# Shaping a nanobody against a putative pterin-4-alpha-carbinolamine dehydratase

A stretch of helix, the neighboring strands and their loops form the surface this nanobody covers, a patch that mixes acidic and greasy side chains. The target is a putative pterin-4-alpha-carbinolamine dehydratase from Neptunomonas, possibly just one domain of it.

Target sequence: MSLEQKTCEACRADAPRVEGDALLHYLEQVSQWTLIDESTEAKISRVYTFADFATAWSFVDKVAALAEAEDHHPKLILEWGKVEVCWWTHKITGLHQNDFICAAKTDRIFAQSTDTES

Starting nanobody: EVQLVESGGGLVQAGGSLRLSCVASGITIRNLILAWYRQPPGNERDWVATIFQRLLWYADSVKGRFTVSRDNAKNTLYLQMNSLEPEDTATYYCWDNNNKIWGQGTLVTVSS

A model of the two together, with the target as the first chain:
């Protein structure tokens, strides 16, 4: 089952972080996402580009809807023609499988928006 | 051309130490996700450690004994291996996860 087909699960504060070989395997499945070291808190981030502010805003709305549906929420930065999406799990100060599931679903949202517009 | 070249392997007695080096050329390692893997004789390649900036991860079997580090000025990844055991015998490879490049490997043999 691919990441984008999975559903986020509730994350306990003592859940193990995604580390080691598992981290590398997940990163390969979301290969356009960048690993971020923010004060020893691991995060993943991707910047998406758009023709204008309105199309970037529409994308942000869809990602926000995903976040509500999965009960897992990203950092979103919207600017003219550009959206940065950042996933991590605050409860474990790092990365959980949910972050990679949501990253894959964010990619799917983007791919569907570009197919419709072209 | 991007290359990773490991060195520092050899024969060591149980309880001993070795320091492995992986020198990168053609790329700058500062922002790469780098890892050490090992392949015991007749077995599959196993993950050992990963480093990204200040983030470090270790396999349970090596925690407390191995330390991964890097020197950005020398463009070199290190693996300090202490308290070596016979089961640490393997060919050790460095891995550049961003460019999908393996080194050639360096053999570590730990005698009982």
């Amino acid at each position: 089952m691919s990441l984008e087909q999975k559903t986020c699960e509730a994350c306990r504060a003592d859940a193990p972080r995604v580390e080691g070989d598992a981290l590398l395997h997940y990163l390969e499945q979301v290969s356009q996402w960048t690993l971020i070291d923010e004060s020893t808190e691991a995060k993943i981030s991707r910047v998406y580009t758009f023709a204008d502010f309105a199309t970037a805003w529409s994308f942000v709305d869809k990602v926000a809807a995903l976040a509500e549906a999965e009960d897992h929420h990203p950092k979103l930065i919207l600017e003219w023609g550009k959206v940065e999406v950042c996933w991590w799990t605050h409860k474990i100060t790092g990365l959980h499988q949910n972050d990679f599931i949501c990253a894959a679903k964010t990619d799917r949202i983007f791919a569907q928006s570009t197919d419709t517009e072209s | 051309e991007v290359q990773l070249v490991e060195s520092g392997g050899g024969l060591v007695q149980a309880g001993g130490s070795l320091r492995l080096s992986c020198v990168a050329s053609g790329i700058t390692i500062r922002n790469l996700i780098l890892a050490w893997y090992r392949q015991p004789p007749g077995n599959e390649r196993d993950w050992v450690a990963t480093i990204f900036q200040r983030l470090l991860w270790y396999a349970d079997s090596v925690k407390g004994r191995f330390t991964v580090s890097r020197d950005n000025a020398k463009n070199t990844l290190y693996l300090q291996m202490n308290s070596l055991e016979p089961e640490d015998t393997a060919t050790y490879y460095c891995w550049d996860n961003n460019n999908k490049i393996w080194g050639q490997g360096t053999l570590v043999t730990v005698s009982s």

All structures and binding outcomes here are computed, and none has been measured. Numbering runs sequentially along each chain, without an antibody scheme. Every swap is in the binder, and each trial is compared with the current lead, the best design so far.

## 1. What does p.Arg30Glu/p.Arg54Ser/p.Asn97Phe do?

Binder Arg30 has no steady target contact, Arg54 makes a backbone hydrogen bond to target Asp37, and Asn97 rests on target Leu24. Predicted binding is stronger, and all three swaps carry forward.

Glu30 stays out of contact, while Ser54 keeps the backbone bond and adds another hydrogen bond to Asp37. Phe97 spreads across the target helix at Leu24, Leu27 and Glu28. Covering those leucines plausibly helps, though the trial isolates no swap.

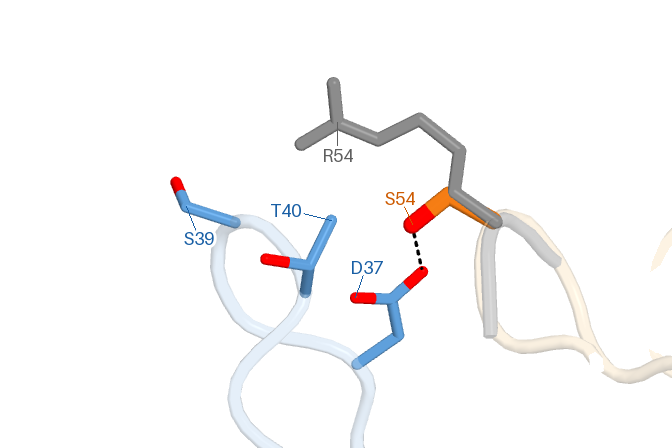
The p.Arg54Ser swap near target Asp37, Ser39 and Thr40, with the old side chain gray, the new one orange and target residues blue. Dashes in these pictures mark polar contacts in a single prediction; the text goes by what most predictions agree on, which may be fewer bonds.

## 2. How does p.Leu55Val fare?

In CDR2, binder Leu55 lies against target Asp37, Thr40 and Ala42. With valine, predicted binding is much weaker, and the model cannot place the binder reliably. Valine is shorter and branches nearer the backbone, so it may fit this spot poorly.

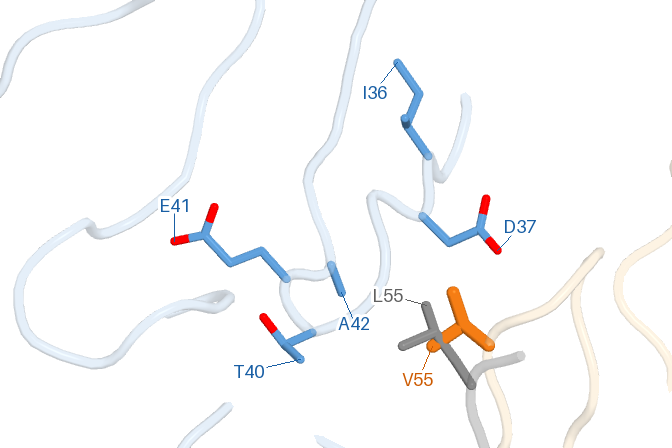
The p.Leu55Val swap beside target Asp37, Thr40 and Ala42.

## 3. What follows from p.Ser54Arg?

Binder Ser54 hydrogen-bonds to target Asp37 through backbone and side chain. Restoring arginine leaves predicted binding essentially unchanged, so serine stays.

Arg54 keeps the backbone bond, leans on Asp37 and forms a salt bridge with it. Either residue seems to suit this acid, suggesting that the first trial's gain comes from position 30, 97 or both.

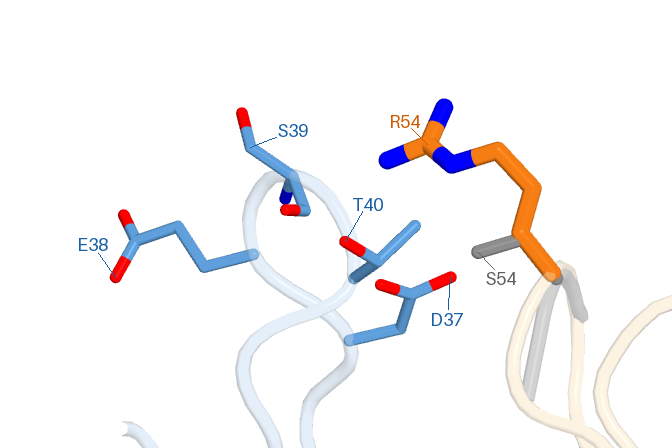
The p.Ser54Arg swap near target Asp37, Glu38, Ser39 and Thr40.

## 4. Where does p.Ile33Val/p.Phe52Ile/p.Leu55Tyr lead?

Binder Ile33 touches target Leu35, Phe52 covers the strand from Leu35 to Asp37, and Leu55 reaches Asp37, Thr40 and Ala42. The combination is computed to be highly unfavorable, with no dependable binding arrangement. Shrinking two side chains while enlarging a third may spoil the fit along the strand.

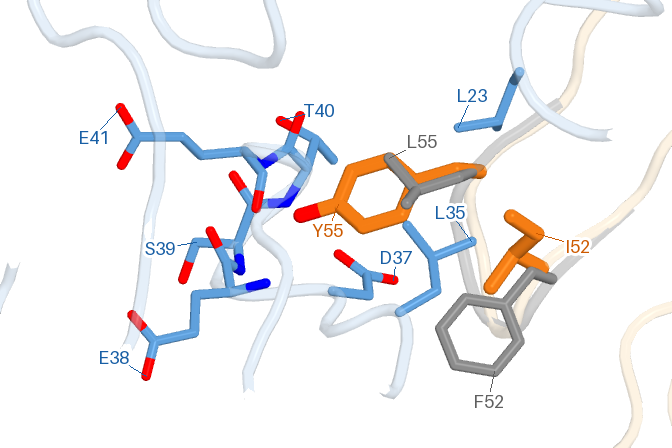
The p.Leu55Tyr and p.Phe52Ile swaps, overlaid on the earlier pose near target Leu35, Asp37 and Thr40.

## 5. What happens with p.Phe52Pro/p.Phe97Pro?

Binder Phe52 sits on the target strand and Phe97 on its helix. Predicted binding becomes far weaker, and the complex is uncertain. Proline offers less surface than phenylalanine and constrains the backbone, which could distort either loop.

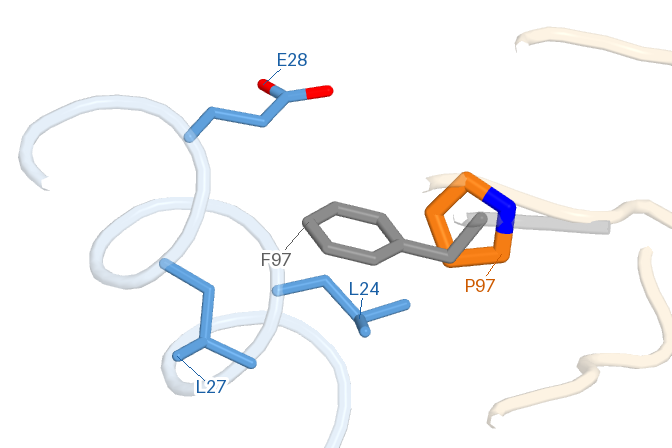
The p.Phe97Pro swap, overlaid on the earlier pose by target Leu24, Leu27 and Glu28.

## 6. What is the effect of p.Phe52Leu?

The ring of binder Phe52 spans target Leu35, Ile36 and Asp37. This single swap is computed to be strongly unfavorable.

Leu52 still meets Leu35 and Ile36 but loses Asp37. New contacts, binder Leu55 with target Glu41 and binder Trp57 with target Leu35, do not compensate. Greasiness alone seems insufficient; the ring's reach and flat shape probably matter.

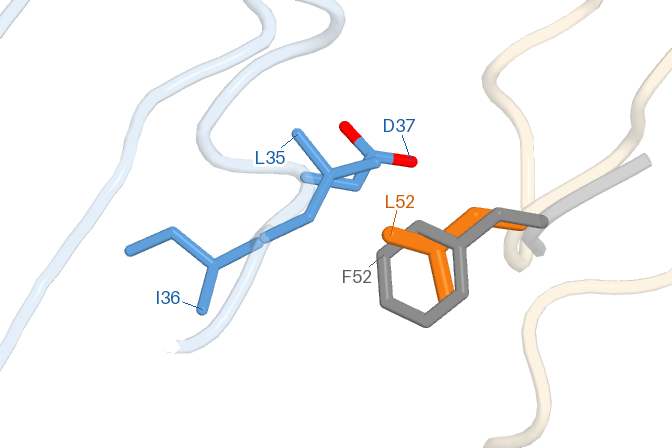
The p.Phe52Leu swap against target Leu35, Ile36 and Asp37.

## 7. How does p.Phe52Arg/p.Ser54Ile/p.Leu55Arg play out?

Binder Phe52, Ser54 and Leu55 all contact target Asp37. Predicted binding is much weaker, and no trustworthy pose emerges. Arginines might seem to suit an acidic patch, but here they probably sacrifice close nonpolar packing, while isoleucine lacks serine's hydrogen-bonding hydroxyl.

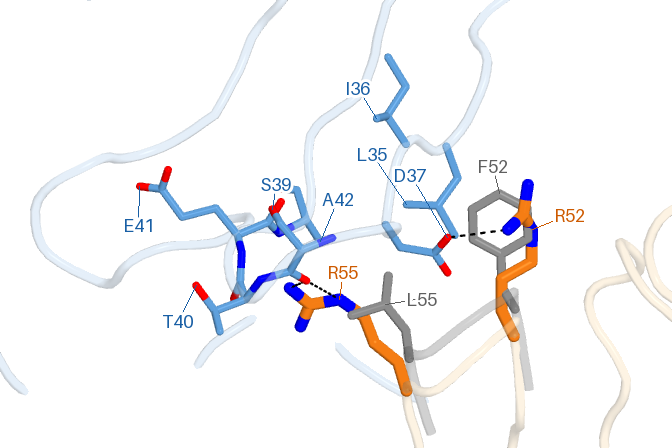
The p.Leu55Arg and p.Phe52Arg swaps near target Leu35, Asp37, Thr40 and Ala42.

## 8. What comes of p.Ser54Asp/p.Trp57Ile?

Binder Ser54 bonds to target Asp37, and Trp57 lies across target Glu19, Gly20 and Leu23. The pair is computed to be very unfavorable, leaving the binder's position unresolved. Aspartate may repel Asp37, and isoleucine offers much less surface than tryptophan.

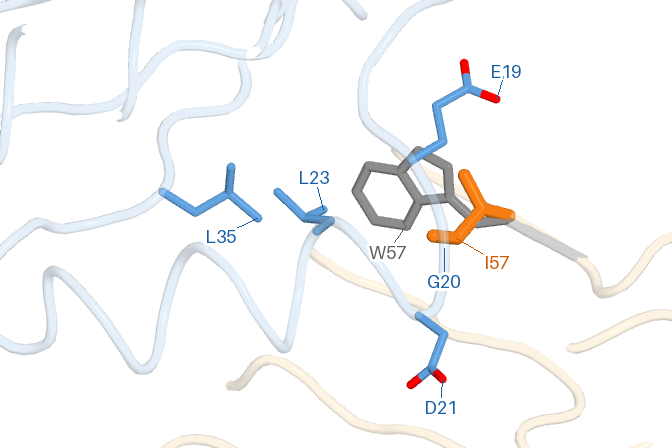
The p.Trp57Ile swap, overlaid on the earlier pose near target Glu19, Gly20 and Leu23.

## 9. What about p.Phe52Tyr/p.Ser54Pro?

Binder Phe52 covers target Leu35 through Asp37, where Ser54 makes its hydrogen bonds. The result is far weaker predicted binding, without a convincing docked structure. Tyrosine's hydroxyl may not fit, or proline, lacking both a backbone NH and a hydroxyl, may break the link to Asp37.

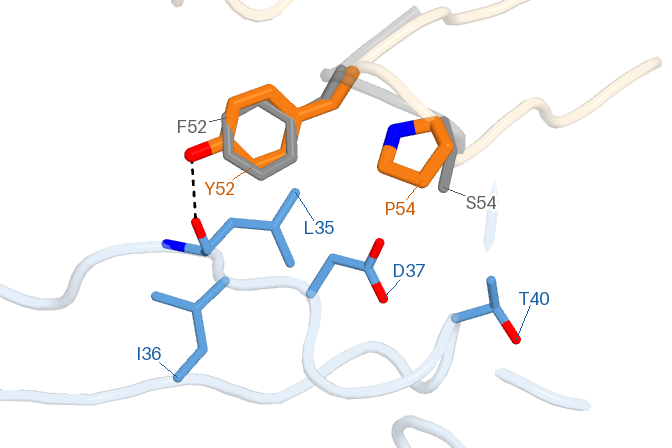
The p.Phe52Tyr and p.Ser54Pro swaps by target Leu35, Ile36 and Asp37.

## 10. How does binding respond to p.Phe52Trp/p.Phe97Leu?

Binder Phe52 contacts the target strand, while Phe97 meets target Leu24, Leu27 and Glu28. Predicted binding turns sharply weaker, and the modelled complex is unreliable. Tryptophan could crowd the strand, or leucine could leave the helix less covered.

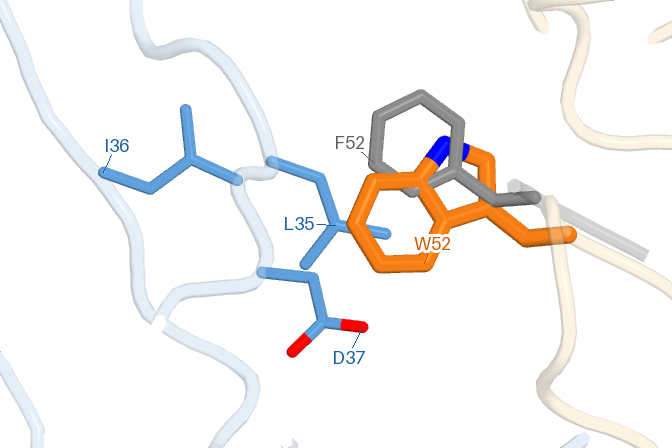
The p.Phe52Trp swap beside target Leu35, Ile36 and Asp37.

## 11. What does p.Leu55Phe/p.Phe97Ile bring?

Binder Leu55 nestles by target Thr40 and Ala42, and Phe97 rests on the target helix. These swaps are computed to be strongly unfavorable, and the binder finds no clear seat. Both sites remain hydrophobic, so shape is the likelier problem.

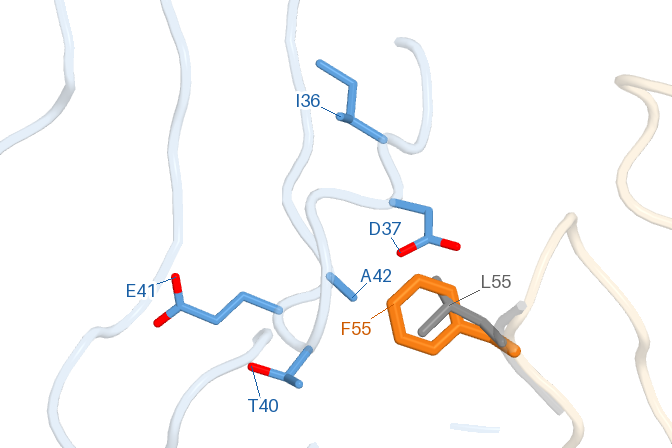
The p.Leu55Phe swap near target Asp37, Thr40 and Ala42.

## 12. How does p.Trp57Val/p.Phe97Met turn out?

Binder Trp57 covers target Glu19, Gly20 and Leu23, and Phe97 covers Leu24, Leu27 and Glu28. Much weaker binding is predicted, with the docking left in doubt. Removing both rings probably strips too much contact from the helix and adjoining loop.

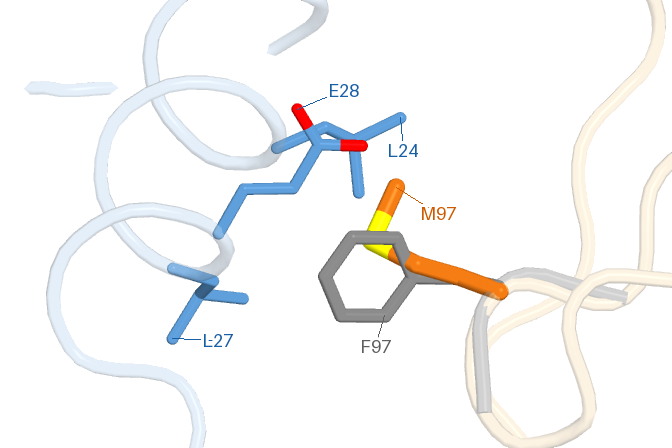
The p.Phe97Met swap, overlaid on the earlier pose at target Leu24, Leu27 and Glu28.

## 13. What changes with p.Gln53Trp/p.Ser54Lys?

Binder Gln53 leans on target Asp37, and Ser54 hydrogen-bonds to it. Predicted binding is far weaker.

Trp53 still touches Asp37, while Lys54 keeps only the backbone bond. Losing the side-chain interaction or adding tryptophan's bulk may hurt, but the contacts hardly explain so large a drop.

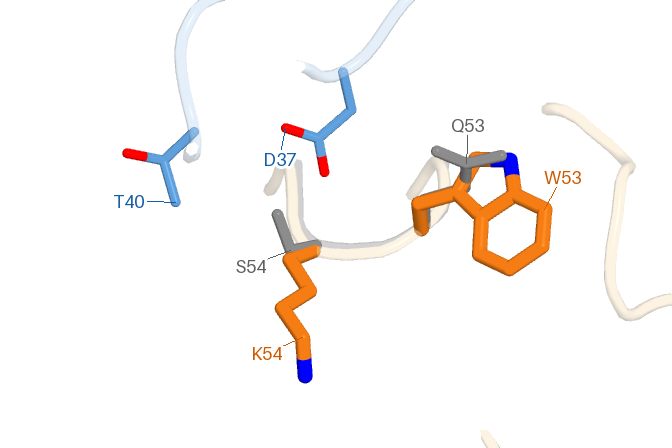
The p.Ser54Lys and p.Gln53Trp swaps next to target Asp37 and Thr40.

## 14. What results from p.Ile33Phe/p.Leu55Phe?

Binder Ile33 meets target Leu35, and Leu55 meets Asp37, Thr40 and Ala42. The double swap is computed to be highly unfavorable and yields no credible arrangement. Either ring may be too bulky for its place by the strand.

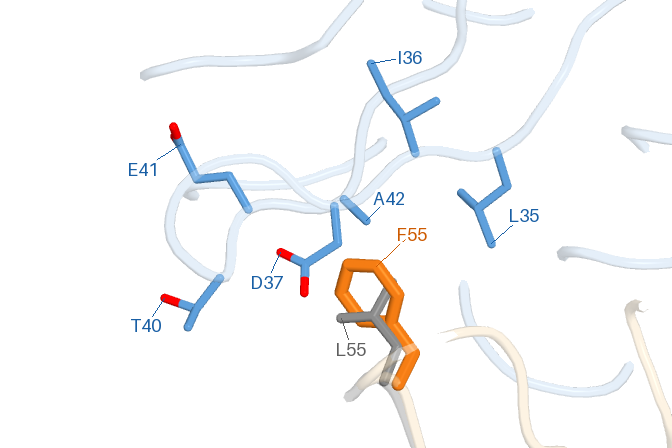
The p.Leu55Phe swap near target Leu35, Asp37, Thr40 and Ala42.

## 15. Where does p.Gln53Asn/p.Leu55Lys/p.Trp57Arg take the design?

Binder Gln53 and Leu55 both touch target Asp37, and Trp57 covers Glu19, Gly20 and Leu23. Predicted binding is much weaker, and the binder's placement is uncertain. Positive charge again seems a poor substitute for fitted nonpolar surface, though the shorter Asn53 could contribute.

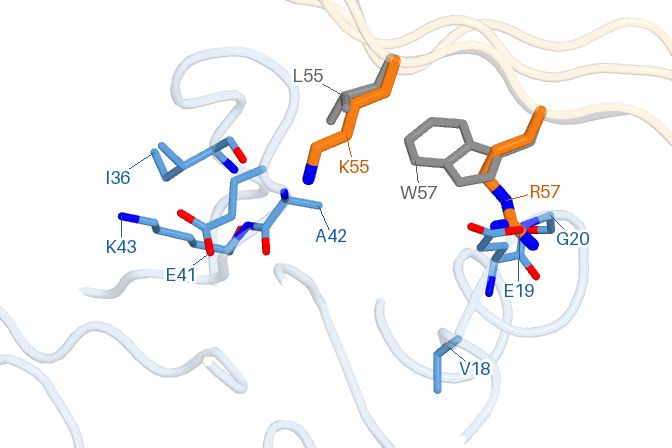
The p.Trp57Arg and p.Leu55Lys swaps, overlaid on the earlier pose near target Glu19, Gly20, Glu41 and Ala42.

## 16. What does p.Leu56Ile do?

Binder Leu56 makes no lasting contact with the target. Isoleucine is computed to be favorable and joins the current lead.

Ile56 also stays off the target, but neighboring Trp57 gains a hydrogen bond to target Glu19. The effect is presumably indirect, with isoleucine's strand-friendly branching perhaps settling CDR2.

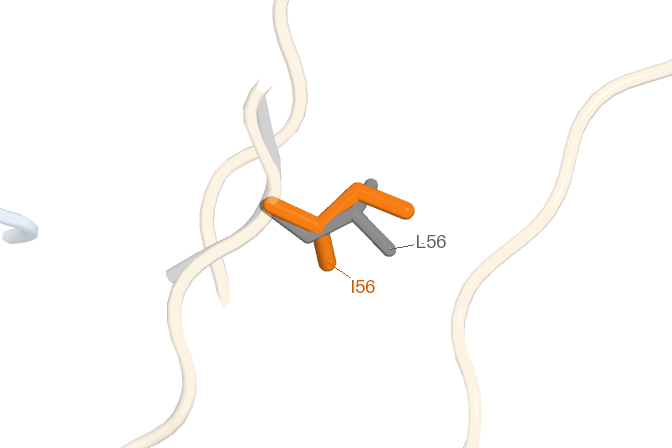
The p.Leu56Ile swap, with no target residue close enough to draw.

## 17. How does p.Ile29Leu/p.Thr50Val fare?

Binder Ile29 has no steady contact, and Thr50 only grazes target Gly20 and Leu24. Predicted binding is stronger, and both swaps are kept.

Leu29 remains out of contact, while Val50 now sits against Gly20 and Leu24. Trading a hydroxyl for a methyl plausibly suits this nonpolar spot, although Leu29 may share the credit.

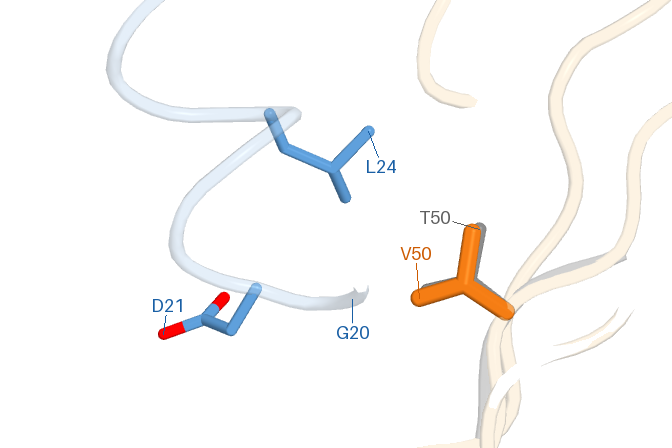
The p.Thr50Val swap near target Gly20, Asp21 and Leu24.

## What does this target want from a binder?

The best design carries p.Ile29Leu/p.Arg30Glu/p.Thr50Val/p.Arg54Ser/p.Leu56Ile/p.Asn97Phe. Its modelled interface is confident, and its predicted binding is far stronger than the starting nanobody's.

Final sequence: EVQLVESGGGLVQAGGSLRLSCVASGITLENLILAWYRQPPGNERDWVAVIFQSLIWYADSVKGRFTVSRDNAKNTLYLQMNSLEPEDTATYYCWDFNNKIWGQGTLVTVSS

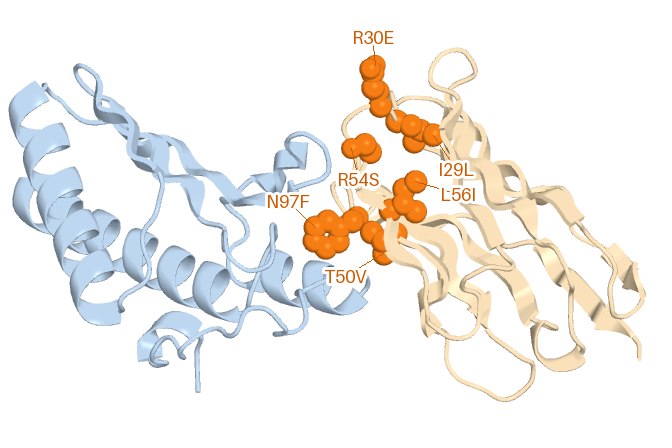
The final complex, with the target pale blue, the binder pale orange and side chains that differ from the start as orange spheres.

Along the target strand, the predictions favor binder Phe52 over Leu35 to Asp37 and Leu55 by Thr40 and Ala42; a conservative swap at either costs heavily. Binder Ile33 and Gln53 flank them, and serine or arginine at 54 engages target Asp37.

Around the target helix, they favor designs with broad nonpolar cover: binder Phe97, Val50 and Trp95 on Leu24, and Trp57 on Leu23, with a hydrogen bond to Glu19. Binder Trp47 covers target Gly20, Tyr37 hydrogen-bonds to target Asp21, and Lys100 pairs with target Glu28, although these three are never varied. Behind the interface, isoleucine is preferred to leucine at binder position 56.

The predictions argue against prolines at contact positions, resizing the fitted hydrophobic residues, or trading them for positive charges just because the patch is acidic. Most of those warnings come from combined swaps, so the evidence is firmest for keeping binder Phe52 and Leu55.